Researcher: The target is a TusA-related sulfurtransferase from Acinetobacter, possibly a single domain of it.

Target sequence: MNSQHVQKFVTVDAKNKPCPLPLLMLKRALKEHPHQALKLITSDPNSELDVIRFCHLRNIECDLTQISEIEFHFNIQCNGKNT

Starting minibinder: GFSREELEIIFEGFPRASPKTRVETMELLVEDLSERQARRVFRRLMQNPKLAPLIAPFLRRAARKASGSRRRFFRDLLAEALAVMKAQREAAQQ

Computed backbone of the complex, before any changes:
């Protein structure tokens, strides 16, 4: 829980988007917001591994919180290497 | 762009996707990839001949929207997809 406010993060709403769409939406958001933290929201459990693997390949810090069986939040830090 | 490893994640998910999701996937890919990378991606997808009938309508629509060299790019890929479909029909008659 971030007790200090995070002034800017961009939400990428990929609920009800099956694989591989959440990954493609994330990649686009990283390009469009190269210096902002992102929150990716997915509902397909198969996307969890895809997102984690993608972030690993790019050396991007990714923190997963599972909200429910059909809702996953990925807090994704962006350090300006996404352009 | 995408690395080869990142594209493999996409290729793993593409066959599991619904027809609608496959179209959305292709739309996002052509917005994000160079023509060289996009050509590689579509040719890789066409290695599964069952996907060529889905890919061809997308490429036709993309060519219709594009102009100049980009239209030719999509038309060339469309011709490849149609050739895969023809070859698959001929193989199925045996």

Modeller: Every structure and binding outcome here comes from prediction, and none from measurement.

Researcher: What do G1S and T25V do to the binder?

Modeller: Computed binding goes up, and this variant becomes the parent sequence. In the binder's second helix, T25 rests against target L24, whereas V25 also reaches P20 and L21. Replacing a hydroxyl with a methyl plausibly suits that nonpolar patch. At the N-terminus, G1 only grazes target K27 and R58, while S1 makes backbone hydrogen bonds with them. Either substitution could account for the gain.

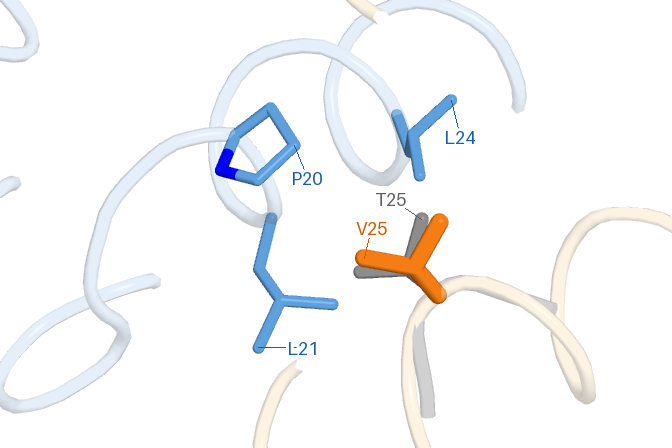
T25V beside target P20, L21 and L24, with the old side chain gray, the new one orange and target residues blue. Here and below, any dashes link polar atoms that lie close in one sampled model; the text follows the consensus of the predictions, so the two can differ.

Researcher: What about T21H with E27R, both in the second helix?

Modeller: The pair brings a predicted gain and joins the parent sequence. H21 lies against target P18 and L21, as threonine does, though its ring may cover them better. Binder E27 has no steady partner, and R27 sits near the like charge of target R28, hardly an obvious benefit. Contacts also shift along the first helix, where binder E6 picks up target L23 and I10 picks up P20. The cause remains unclear.

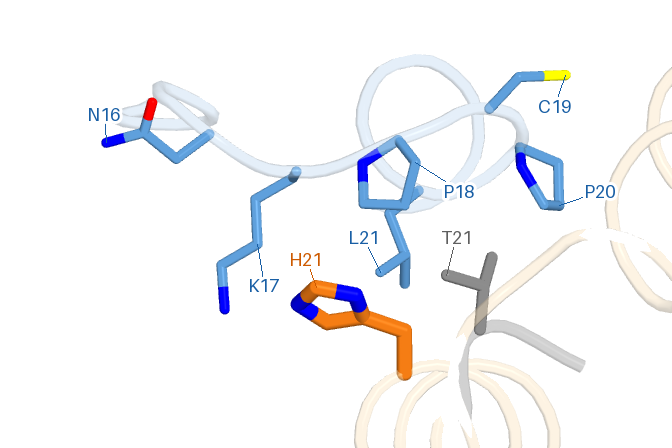
T21H with the target loop from N16 to P20 and the adjoining L21.

Researcher: And E6Y with I10K, in the first helix?

Modeller: Computed binding falls sharply, and the variant is dropped. In the parent sequence, E6 lies against target L23 and F54 and forms a salt bridge with R58, while I10 covers P20 and L24. Tyrosine cannot form that bridge, and lysine would bring charge to a nonpolar patch. Both are plausible costs, but there is no reliable bound structure to inspect.

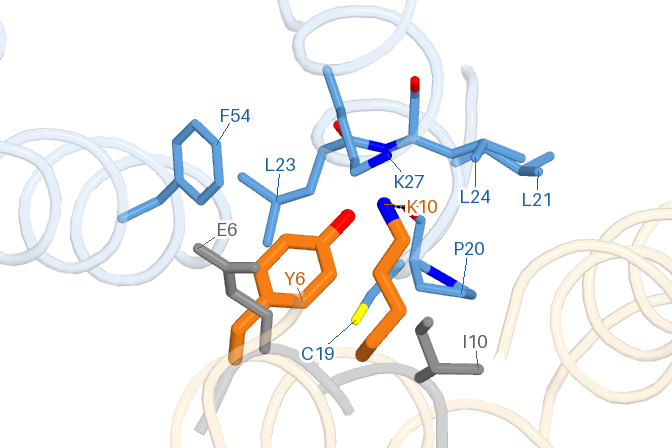
E6Y and I10K among target residues including P20, L23, L24 and F54.

Researcher: How does H21N fare alone?

Modeller: It gives a large predicted loss, so histidine stays. Asparagine still touches target P18 and L21, although binder E6 loses contact with target L23. I infer that the small amide fits this spot less well than the ring, but the contacts hardly explain so big a change.

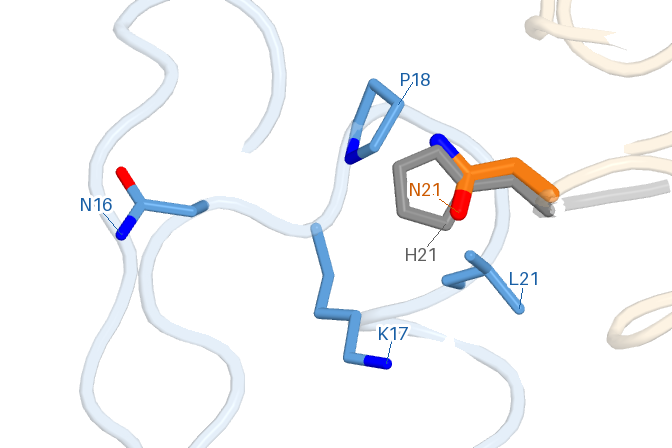
H21N next to target N16, K17, P18 and L21.

Researcher: What happens with E5Y and G13W?

Modeller: Computed binding drops steeply, and neither is kept. Both sit in the first helix, where E5 leans on target R53 and G13 just brushes C19 and P20. Tryptophan may be too bulky so close to that target loop. The variant's placement is too uncertain to show this, and tyrosine could also contribute.

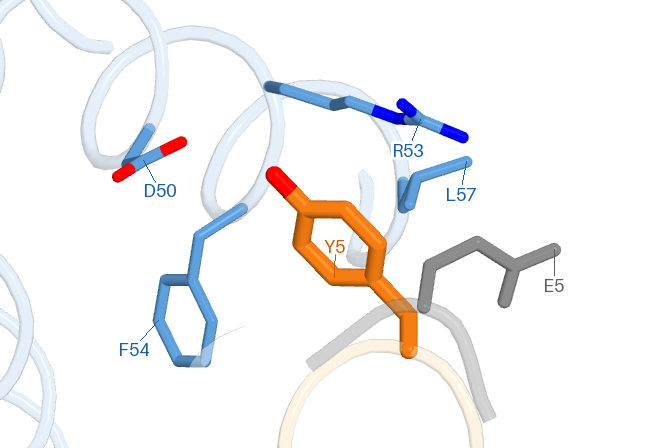
E5Y near target D50, R53, F54 and L57.

Researcher: How about H21I with L28Q?

Modeller: The predicted loss is large, leaving the parent sequence unchanged. I21 retains the contacts with target P18 and L21. Farther along the second helix, L28 nestles against target L24 and R28, but Q28 only skims L21, L24 and M25. A polar amide may be a poor replacement for leucine here, though isoleucine cannot be cleared of blame.

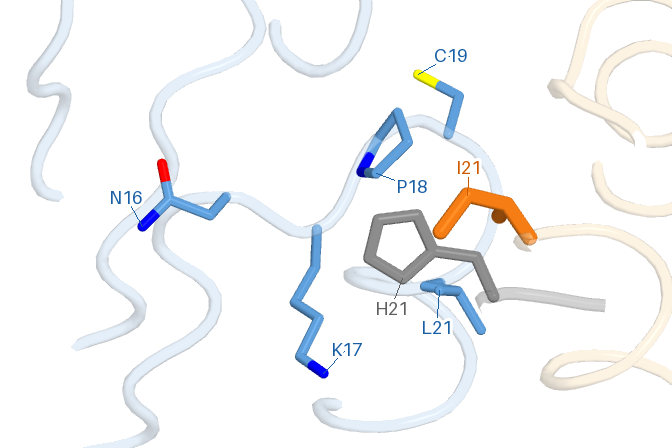
H21I beside target residues including K17, P18 and L21.

Researcher: What does E5F do by itself?

Modeller: Computed binding rises, and F5 enters the parent sequence. Where glutamate touches only target R53, phenylalanine settles against D50, R53, F54 and L57. The ring probably buries nonpolar surface on F54, L57 and the arginine's stem, and removing a negative charge near D50 may help too. With no accompanying substitution, this gain belongs to F5.

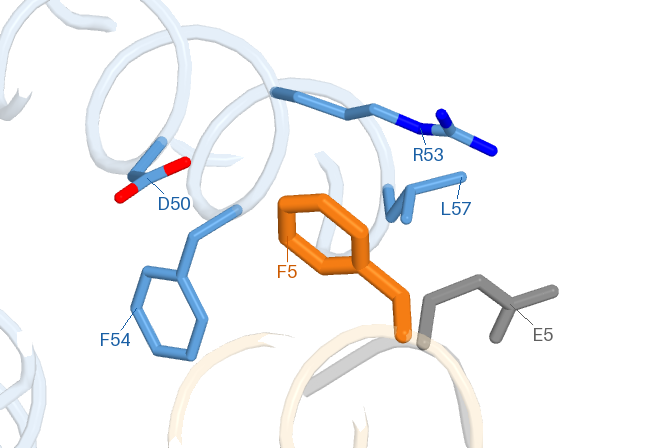
E5F against target D50, R53, F54 and L57.

Researcher: And E12R together with A17L?

Modeller: Computed binding is essentially unchanged, so they are not carried forward. Neither original residue has a steady target contact in the parent sequence. R12, in the first helix, forms a salt bridge with target D50, and L17, in the following loop, meets P18 and P20. Both look chemically reasonable, so added contacts alone do not guarantee a predicted gain.

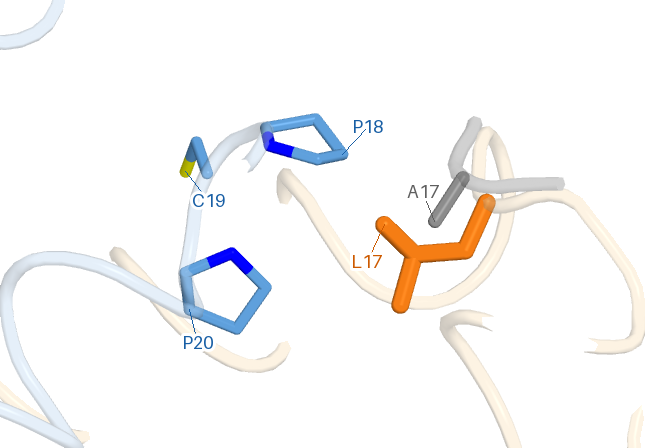
A17L alongside target P18, C19 and P20.

Researcher: What comes of F2L with G13F?

Modeller: A heavy predicted loss rules the pair out. Near the binder's N-terminus, F2 covers target L24 and K27, while the smaller leucine reaches only K27. F13 presses on target P18, C19 and P20, where glycine makes little contact, and binder E6 and I9 both lose target L23. The new ring may wedge the first helix away, though uncovering L24 could matter as well.

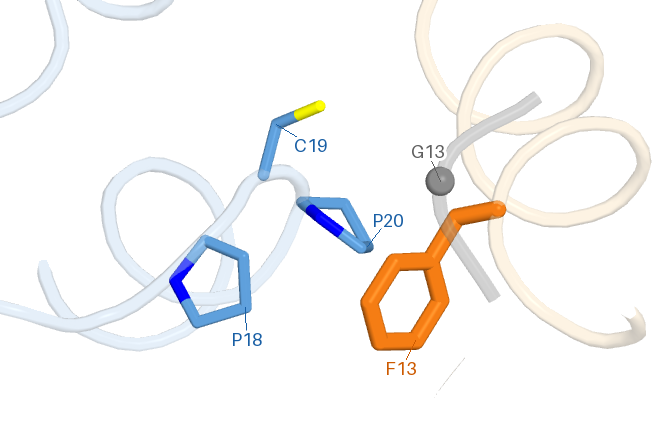
G13F at target P18, C19 and P20.

Researcher: What about V30G, in the second helix?

Modeller: Computed binding goes down, and valine is retained. Neither residue has a steady target contact. Elsewhere, binder E6 gains packing against target K27 and binder L29 against target L24, which does not explain a loss. Glycine tends to destabilize helices, so the effect may act through the binder's own fold.

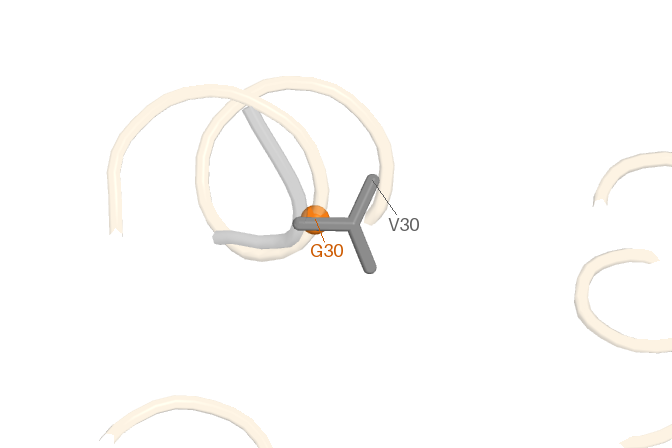
V30G, with no target residue close enough to be drawn.

Researcher: How do E31D and D32K turn out?

Modeller: They produce a predicted loss and are set aside. At the end of the second helix, E31 and D32 both form salt bridges with target R28. The shorter D31 has no steady contact, and K32 still touches R28 but pairs with target E32 instead. Binder L28 also loses target L24. The new bridge apparently does not make up for what is given up.

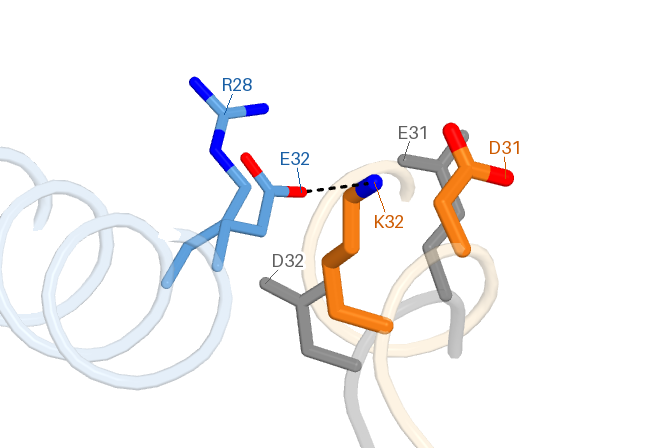
D32K and E31D near target R28 and E32.

Researcher: What is the effect of I9M with L28K?

Modeller: Computed binding falls a long way, so the parent sequence stands. I9, in the first helix, contacts target P20, L23 and D50, and methionine trades P20 for C19. K28 leaves target L24 for L21 and M25 and brings a positive charge close to R28. Lost packing and repulsion are both plausible, but the substitutions' shares cannot be separated.

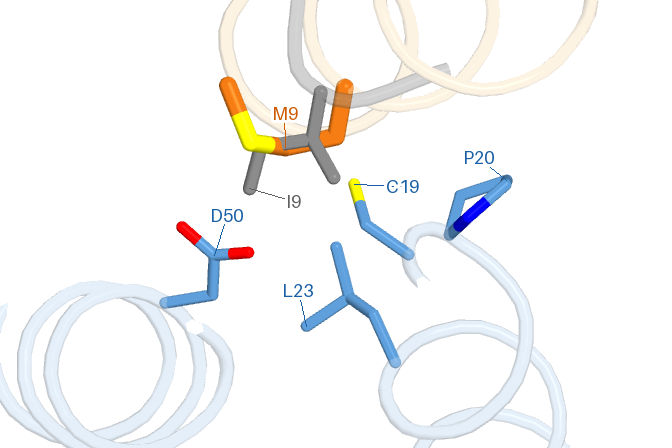
I9M among target C19, P20, L23 and D50.

Researcher: And I10M with E31K?

Modeller: This is a predicted loss, and neither is adopted. M10 keeps isoleucine's contacts with target P20 and L24. K31 replaces the salt bridge to target R28 with a like-charge encounter, and binder L28 loses its contact with that arginine. Charge reversal is the likelier cause, although methionine is not tested alone.

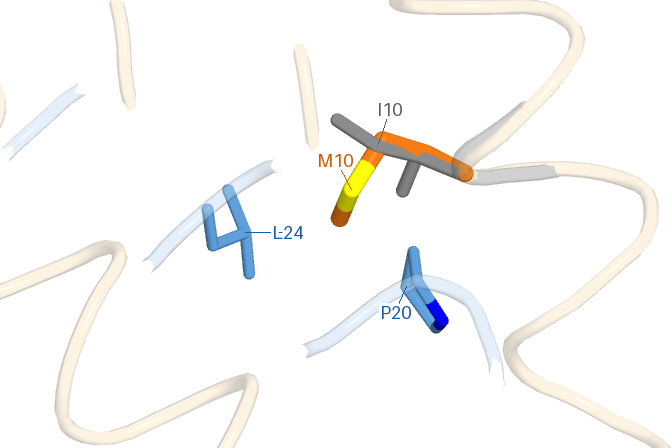
I10M against target P20 and L24.

Researcher: What do F5Y and L28P give?

Modeller: Computed binding is far lower, and the variant is discarded. Y5 holds only target L57, giving up phenylalanine's contacts with D50, R53 and F54. P28 merely grazes target L21 and L24, where leucine sits firmly on L24 and R28. Proline probably distorts the second helix, so this says little about tyrosine's hydroxyl alone.

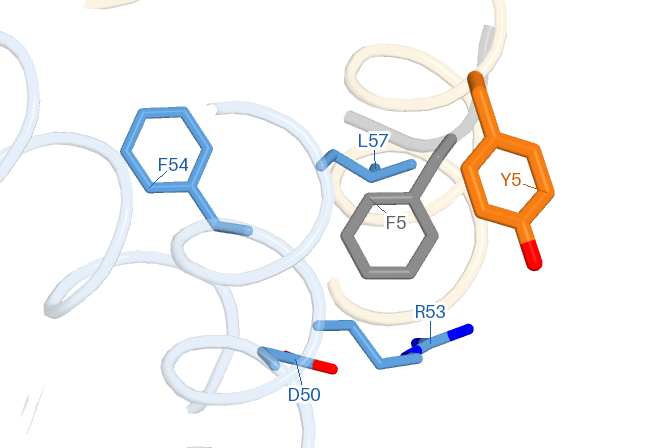
F5Y with target D50, R53, F54 and L57.

Researcher: How about A17R with E24L?

Modeller: The pair causes a large predicted loss and is not kept. Binder E24, in the second helix, touches target K17 and L21 and forms a salt bridge with K17, which leucine cannot do. Arginine adds bulk and charge at a loop position where alanine has no steady contact. No dependable bound arrangement emerges, so either explanation is tentative.

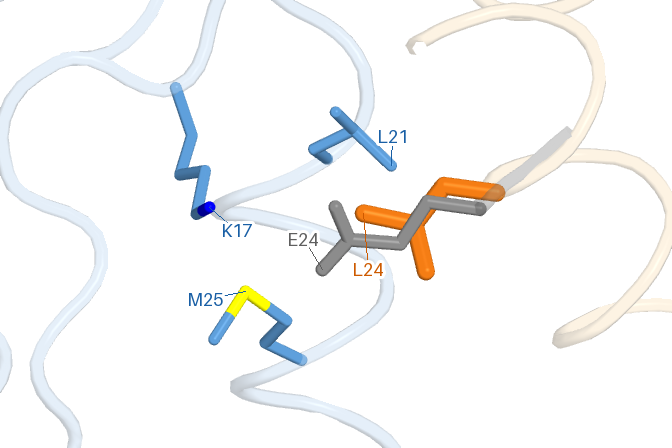
E24L near target K17, L21 and M25.

Researcher: What happens when L28K is paired with E31G?

Modeller: Computed binding declines, and the parent sequence is retained. This time K28 touches target L21, L24 and M25, but it lacks leucine's packing on R28. G31 removes a salt bridge to that same arginine and may loosen the helix. The loss is milder than with I9M and L28K, but neither variant isolates the lysine.

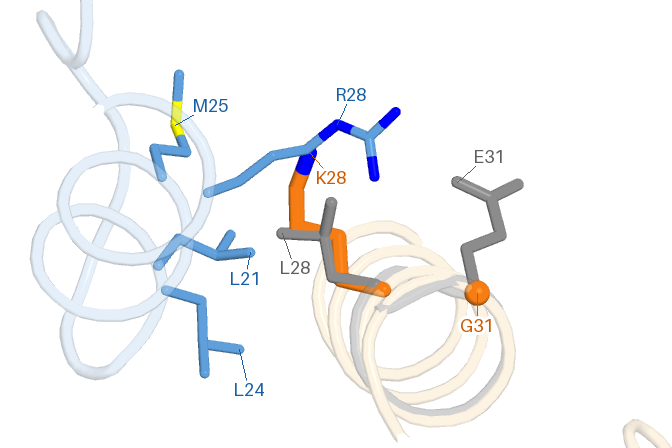
L28K and E31G beside target L21, L24, M25 and R28.

Researcher: And G13I with A17V?

Modeller: The predicted loss is severe, and both are rejected. Binder G13 sits just off target C19 and P20, while A17 has no steady partner. The variant cannot be placed reliably on the target. Crowding at position 13 would fit the tryptophan and phenylalanine variants too, though each includes a second substitution.

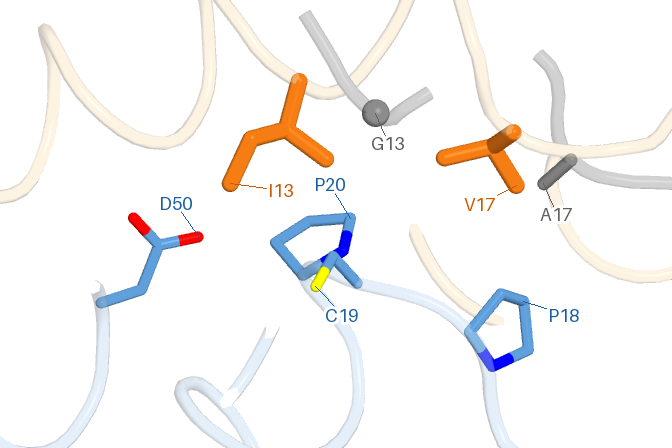
G13I and A17V near target P18, C19, P20 and D50.

Researcher: Which design comes out best overall?

Modeller: The one carrying G1S, E5F, T21H, T25V and E27R. Its computed binding is far above the starting design's, and its interface is predicted with confidence.

Final sequence: SFSRFELEIIFEGFPRASPKHRVEVMRLLVEDLSERQARRVFRRLMQNPKLAPLIAPFLRRAARKASGSRRRFFRDLLAEALAVMKAQREAAQQ

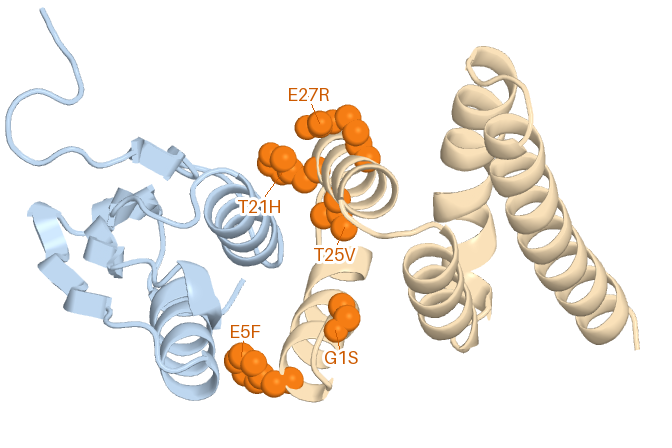
The final complex, with the target pale blue, the binder pale orange and side chains that differ from the start as orange spheres.

Researcher: What does this target want from a binder?

Modeller: The predictions favor nonpolar side chains over target P20, L21, L23 and L24, supplied by binder F2, I9, I10, V25 and L28. They also favor phenylalanine at binder position 5, against target R53, F54 and L57, and histidine at position 21, against P18 and L21. Those two have the most direct support, from single substitutions.

Around that core, the favored design meets the target's positive charges with acids: binder E6 pairs with target K27 and R58, E24 with K17, and E31 and D32 with R28. Binder S1 adds a backbone hydrogen bond to target K27.

The predictions argue against bulk at binder position 13, polar or charged residues at 10 and 28, losing those acids, and new glycines or prolines in the second helix. Most of these cautions rest on paired substitutions, so each individual effect remains an inference.